Nanobody Recognition of an Acyl Carrier Protein

The target was the acyl carrier protein of Breoghania sp.: MTEYSDPIVIDEFRTLAASILHIETGTIDIDKPLNEAGMNSIEIIDFIRQVERRYNIQIQPEKLTDFTLAGIAAAVPASARG

The starting binder was this nanobody, numbered sequentially along its chain: QVQLVESGGGLVQAGGSLRLACIASGRTSGIWVMAWFRQAPGKEREFVAAILSILNEAYYGESVKGRFTISRDNAKNTVYLQMNRLKPEDTAVYFCAAGSDSSIDFSDPGDYDFWGQGTQVTVSS

Predicted complex (target, then binder):
Amino acid sequence: MTEYSDPIVIDEFRTLAASILHIETGTIDIDKPLNEAGMNSIEIIDFIRQVERRYNIQIQPEKLTDFTLAGIAAAVPASARG
Amino acid sequence: QVQLVESGGGLVQAGGSLRLACIASGRTSGIWVMAWFRQAPGKEREFVAAILSILNEAYYGESVKGRFTISRDNAKNTVYLQMNRLKPEDTAVYFCAAGSDSSIDFSDPGDYDFWGQGTQVTVSS
Repeated sequence: MTEYSDPIVIDEFRTLAASILHIETGTIDIDKPLNEAGMNSIEIIDFIRQVERRYNIQIQPEKLTDFTLAGIAAAVPASARG
Repeated sequence: QVQLVESGGGLVQAGGSLRLACIASGRTSGIWVMAWFRQAPGKEREFVAAILSILNEAYYGESVKGRFTISRDNAKNTVYLQMNRLKPEDTAVYFCAAGSDSSIDFSDPGDYDFWGQGTQVTVSS
């Protein structure tokens, strides 16, 4: 896992995913694809939109090899985490 | 700078089938959705089908649901529209479109950044 992101970013992602799914934050597995965790494609796009707004970035869908929290967090540049 | 080129249009009898292709070239990174729209003479541009980059999920306009199938070949940057059981009402210029913004409304042509020049489909009775 050479692309592991900042723990603060991951914690924010867990909170956001839990909010979208209406579940407890602690039940979110960062390595489970979001569609397997119960999000449909529209909800996954909404998650990504909110990440883009939070970090003022644009995520490129072709760079996402899976749709896990860890994978999406790896797409957030270190420069955006200031 | 994405270029979209449609192909596969032509004349077909009612009840027949056609397969359209839309080949994307240039800087195709960041495309969230590709779609087909159509425009018949004197009518507004109508949403036909869209396919997302994520999960290859597809969406259809009501008038084509069950008859048309959109699909994607990511290795070739190509989207296809398989059109079955064609009707004279399907006669139109078909346009390929691509959207690079994750906040896209699939049925709204204003949300698409890139457009092809269109390919004519004519369905005779």

All structures and binding effects described here were computed, not measured.

1. In the S53M, L55G and S103D variant, the binder's predicted hold on the target was weaker than that of the starting design, which remained the baseline. The binder's Ser53 had rested against target Pro61, and its Leu55 against target Asn35 and Ser41, while Ser103 had no lasting partner. Glycine has no side chain to replace leucine's contacts, but the variant could not be placed reliably, so no single swap could be blamed.

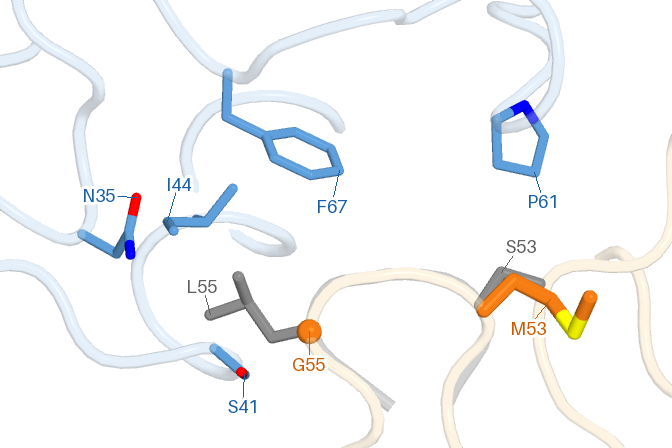
L55G and S53M are overlaid on the earlier pose near target Asn35, Ser41, Ile44, Pro61 and Phe67, with old side chains gray, new ones orange and target residues blue. Dashes in these pictures mark polar contacts in a single prediction; a bond that most other predictions lack is treated as absent in the text.

2. Carrying L52G, S53G and L55S, the binder was predicted to bind worse than the baseline, which was kept. These three CDR2 positions had together covered target Asn35, Ser41, Ile45 and Pro61. No dependable pose emerged, although removing two leucines plausibly left the loop with too little nonpolar surface, and adjacent glycines may have loosened it.

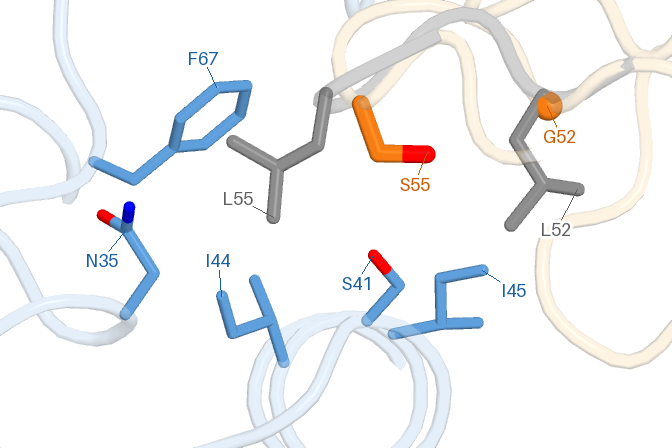
L55S and L52G are overlaid on the earlier pose near target Asn35, Ser41, Ile44, Ile45 and Phe67.

3. Our model estimated that L55V, S100R and S102R diminished binding, and they were dropped. In CDR3, Ser100 had made no stable contact and Ser102 had grazed target Ile45 and Arg49. The new arrangement was uncertain. Two arginines near Arg49 may have been repelled by it, and the shorter Val55 may have missed leucine's partners.

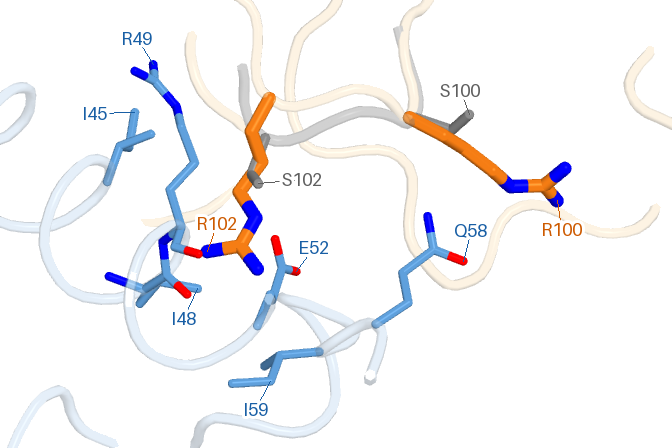
S102R and S100R are overlaid on the earlier pose near target Ile45, Ile48, Arg49, Glu52, Gln58 and Ile59.

4. The complex formed with the binder bearing S29N and I31L was predicted to be about as tight as before, so the baseline stood. In CDR1, Ser29 had lain against target Gln60, whereas Asn29 lay against Glu62. Binder residue 31 only brushed target Pro61 in either form. Trading one polar neighbor for another apparently mattered little.

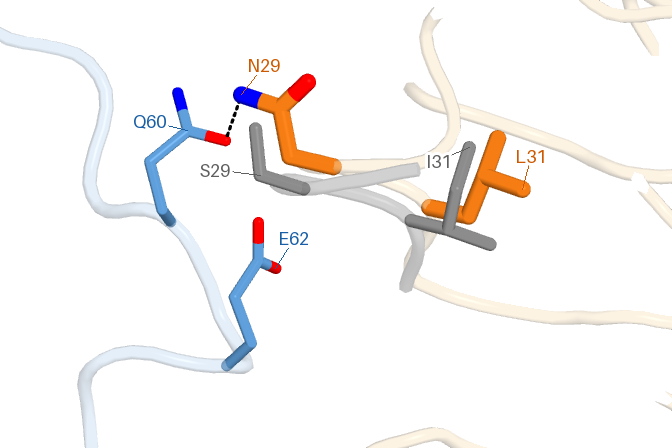
S29N and I31L are shown with target Gln60 and Glu62.

5. In the S102T, F106L and D108I variant, the modelled hold was stronger, making this the new baseline. Where Ser102 had only skimmed target Ile45 and Arg49, Thr102 packed against both and hydrogen-bonded to Glu52. Threonine offers a methyl group beside its hydroxyl, which seemed suited to this partly nonpolar, partly charged helix face. The binder's Leu106 gained a faint contact with target Ile42, and position 108 stayed unengaged. The trial did not separate their contributions.

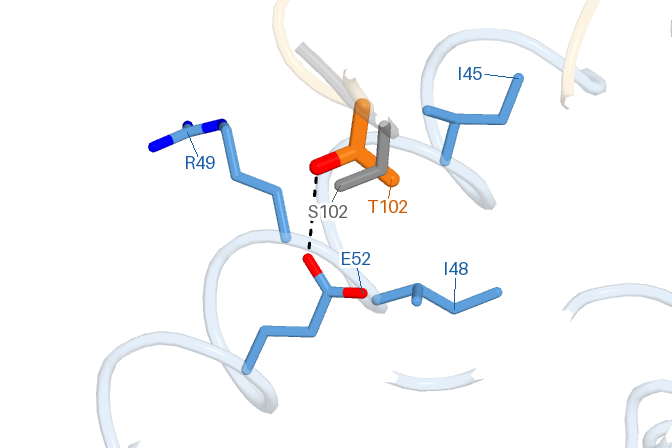
S102T is shown with target Ile45, Ile48, Arg49 and Glu52.

6. Carrying L55S, E57D and T102E, the binder was expected to bind far worse than the baseline, and the swaps were discarded. Its Leu55 had touched target Asn35 and Phe67, and its Glu57 had hydrogen-bonded to both the backbone and side chain of target Ser41. With no trustworthy pose, the causes could only be inferred: the shorter Asp57 might not reach Ser41, and Glu102 would bring a negative charge toward target Glu52.

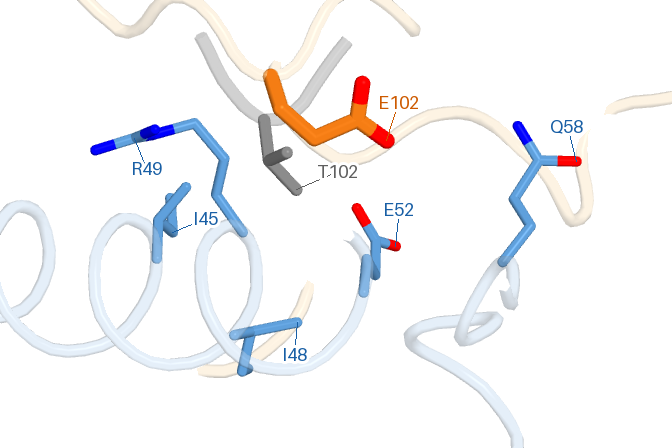
T102E is overlaid on the earlier pose near target Ile45, Ile48, Arg49, Glu52 and Gln58.

7. Our model estimated that M34V, I104F and D113N boosted binding, and all three entered the baseline. None of the replaced residues had touched the target consistently, nor did Val34 or Asn113. Phe104, however, settled against target Ile45. Its larger ring probably reached nonpolar surface that isoleucine could not, though indirect help from the other swaps remained possible.

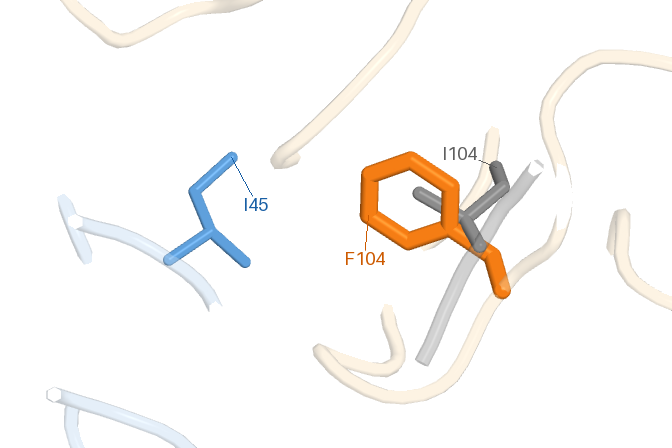
I104F is shown with target Ile45.

8. The complex with the binder bearing I31L, I54L and L55I was predicted to be far looser, leaving the baseline in place. The binder's Ile54 had nestled among target Ser41, Ile44, Ile45 and Phe67, its backbone hydrogen-bonded to Ser41, while Leu55 had met target Asn35. The variant found no convincing pose. Since I31L had been tolerated in trial 4, suspicion fell on the CDR2 pair. Leucine and isoleucine differ only in branching, but that can matter in a close fit.

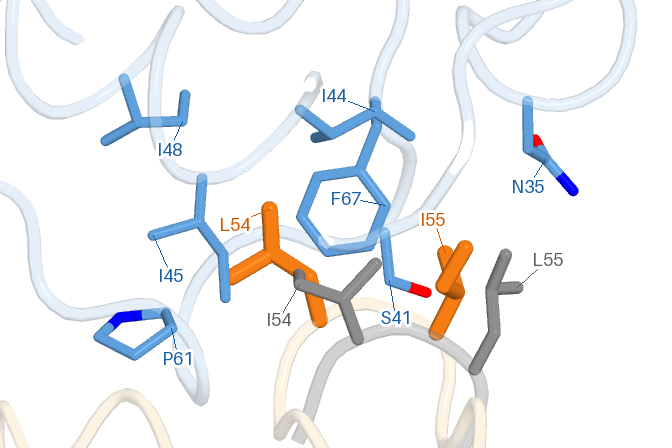
I54L and L55I are shown with target Asn35, Ser41, Ile44, Ile45, Ile48, Pro61 and Phe67.

9. In the T28D and G30S variant, the computed hold was far weaker, and neither swap was kept. The binder's Thr28 had grazed target Glu62, to which the Gly30 backbone had hydrogen-bonded. Asp28 and Ser30 made only glancing contacts, including target Gln58 and Gln60, and the whole binder shifted. Its Ser53 gained contact with target Pro61, but Glu57 lost its bond to the target's Ser41 backbone, Tyr59 left target Ile42, and Thr102 left target Arg49. Glycine may have allowed a close backbone approach that helped position the other loops.

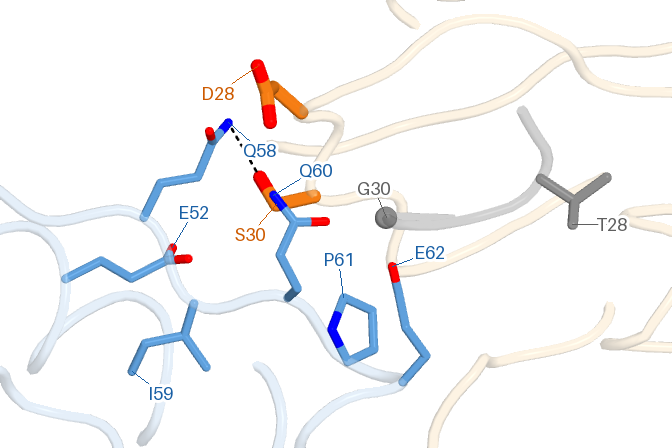
G30S and T28D are shown with target Glu52 and Gln58 through Glu62.

10. Carrying T28H, G30K and T102R, the binder was predicted to bind far worse than the baseline, which was retained. The swaps replaced both Gly30, bonded to target Glu62, and Thr102, bonded to target Glu52. The new positive charges brought no evident benefit despite those acidic neighbors. Long side chains may have been hard to accommodate, but the pose was too uncertain to tell.

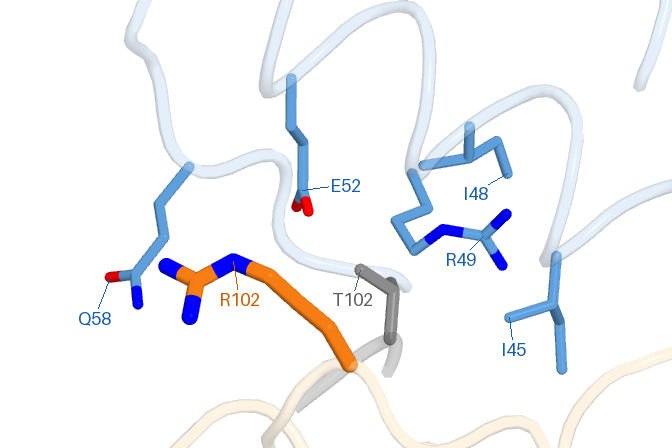
T102R is overlaid on the earlier pose near target Ile45, Ile48, Arg49, Glu52 and Gln58.

11. Our model estimated that G30R, L52I and I54A diminished binding, so the baseline stayed. Arg30 hydrogen-bonded to target Gln58 in place of glycine's bond to Glu62. Ile52 kept target Ser41 and Ile45 but lost Ile42, and Ala54 retained only target Phe67. The binder's Leu55 moved from target Asn35 onto Ser41, Ile44 and Phe67, perhaps partly filling the space that Ile54 had vacated.

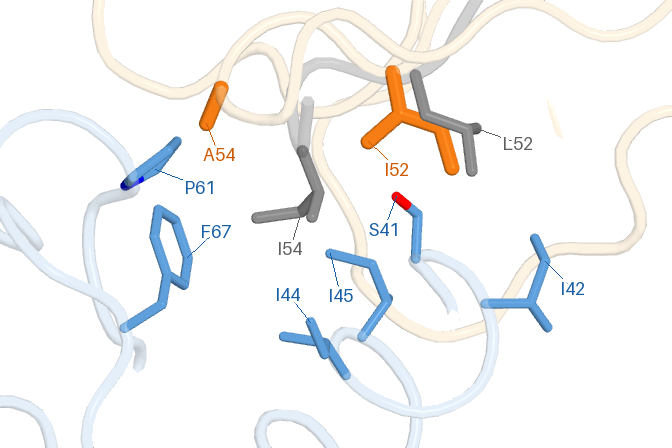
I54A and L52I are shown with target Ser41, Ile42, Ile44, Ile45, Pro61 and Phe67.

12. The complex with the binder bearing G30I, I54L and S103Y was expected to be far looser, and the variant was set aside. The binder's Ser103 had hydrogen-bonded to target Arg53, but none of the new residues could be located with confidence. Both designs containing Leu54 had now fared very poorly, as would be expected if branching mattered there, although losing Gly30 could equally explain this result.

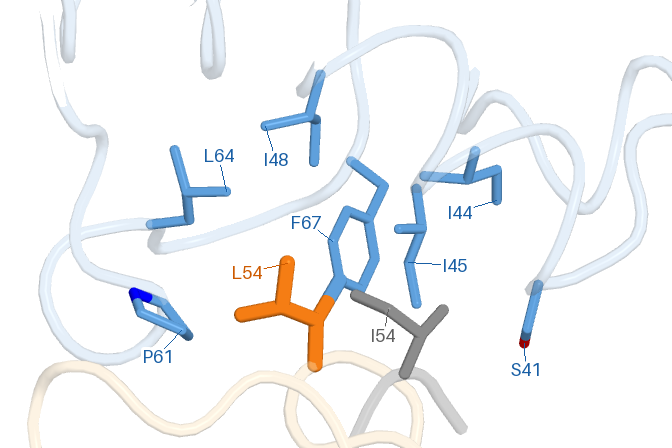
I54L is shown with target Ser41, Ile44, Ile45, Ile48, Pro61, Leu64 and Phe67.

13. In the G99I and S103D variant, the predicted hold was stronger, and it became the baseline. Asp103 replaced serine's hydrogen bond to target Arg53 with a salt bridge and also leaned on Arg49, a natural setting for a carboxylate. Binder position 99 made no lasting contact before or after, while Leu55 regained target Phe67. Charge pairing was the likeliest explanation, though Ile99 might have shaped the loop. S103D had also appeared in trial 1, where the accompanying CDR2 swaps may have masked any benefit.

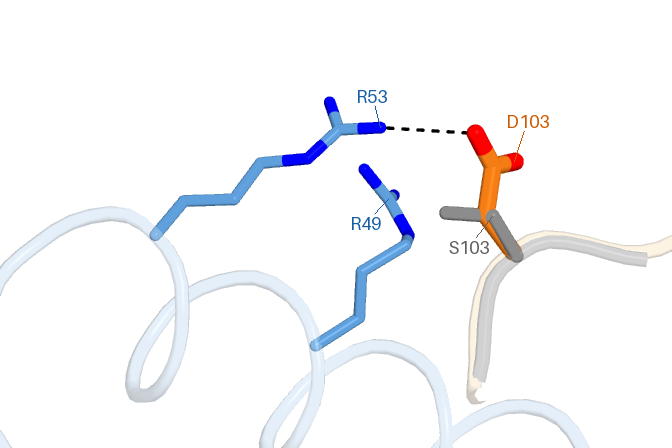
S103D is shown with target Arg49 and Arg53.

14. Carrying S100T, D105E and S107G, the binder was predicted to bind much like the baseline, and the swaps were not adopted. None of the original residues had a steady partner, and afterward only Thr100 lightly touched target Gln58. These CDR3 positions apparently lay far enough from the main contacts to tolerate modest changes.

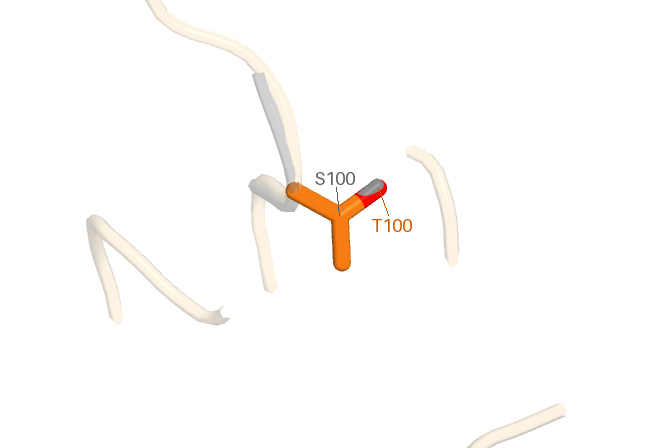
S100T is shown with no target residue close enough to be drawn.

15. Our model estimated that W32V, S53W and T102Y greatly diminished binding, and the baseline was unchanged. The binder's Trp32 had spanned target Ile45, Ile48 and Pro61, whereas Val32 scarcely reached Ile45 and Pro61, and Trp53 found no stable partner. Tyr102 spread over target Ile45, Ile48, Arg49, Glu52 and Pro61 but lacked threonine's hydrogen bond. The binder also lost the Gly30 bonds to target Gln60 and Glu62, and the Leu106 contact with target Ile42. Tyrosine's wider coverage evidently did not offset these losses.

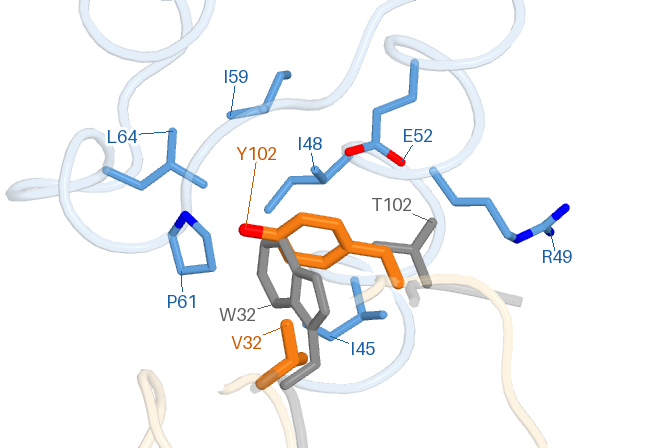
T102Y and W32V are shown with target Ile45, Ile48, Arg49, Glu52, Ile59, Pro61 and Leu64.

16. The complex with the binder bearing Y59W and T102N was predicted to be far looser, so neither swap was carried forward. Trp59 kept tyrosine's contact with target Ile42, added Asn40 and hydrogen-bonded to Ser41, but the binder's Ile54 backbone lost its own bond to that serine. Asn102 still met target Arg49 and bonded to Glu52, yet no longer touched Ile45. The cost may have come from losing threonine's methyl group, disturbing the bonds around Ser41, or both.

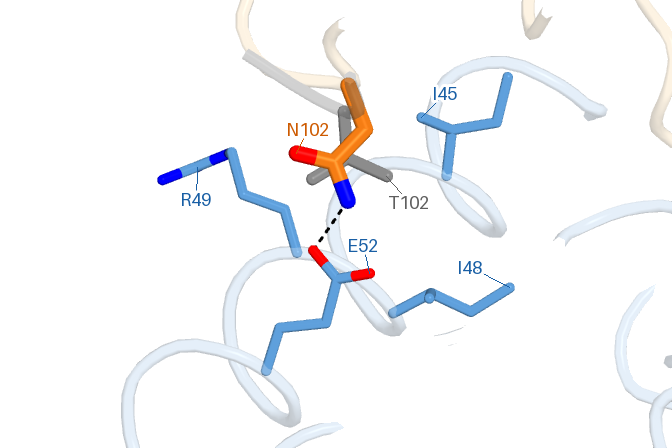
T102N is shown with target Ile45, Ile48, Arg49 and Glu52.

The best design came from trial 13 and carried M34V, G99I, S102T, S103D, I104F, F106L, D108I and D113N. It was predicted to bind far better than the starting nanobody, with moderate confidence in the modelled interface.

Its sequence was: QVQLVESGGGLVQAGGSLRLACIASGRTSGIWVVAWFRQAPGKEREFVAAILSILNEAYYGESVKGRFTISRDNAKNTVYLQMNRLKPEDTAVYFCAAISDTDFDLSIPGDYNFWGQGTQVTVSS

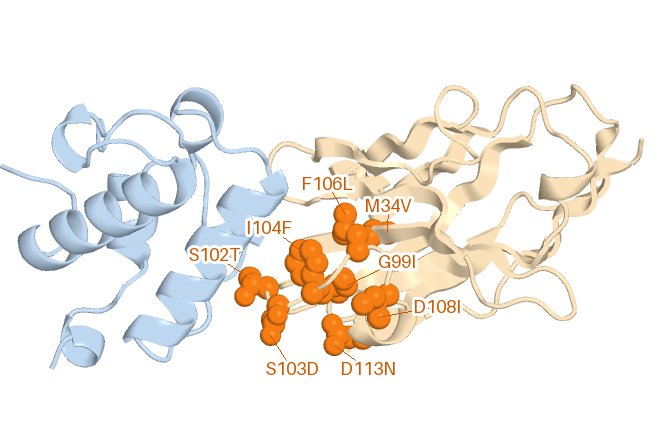
The final complex is shown with the target pale blue, the binder pale orange and the side chains that differ from the start as orange spheres.

The predictions favored a binder that covered the target's nonpolar patch of Ile42, Ile44, Ile45, Ile48, Pro61 and Phe67. Aliphatic side chains at Leu52, Ile54, Leu55 and Leu106 shared this work with rings at Trp32, Tyr59 and Phe104. Polar contacts bordered the patch: Glu57 and the Ile54 backbone held target Ser41, and the Gly30 backbone held target Gln60 and Glu62. In CDR3, compact Thr102 combined nonpolar packing with a hydrogen bond to target Glu52, while acidic Asp103 faced target Arg49 and Arg53.

The predictions disfavored designs that replaced the binder's Gly30, shrank Trp32, shortened Glu57, enlarged Tyr59, or trimmed or rebranched the aliphatic side chains of CDR2. The same held for glutamate, arginine, tyrosine or asparagine at position 102. Because every swap was tested alongside others, these preferences were inferences, but together they favored preserving the CDR1 and CDR2 contacts while matching CDR3 to the shape and charge of the target helix.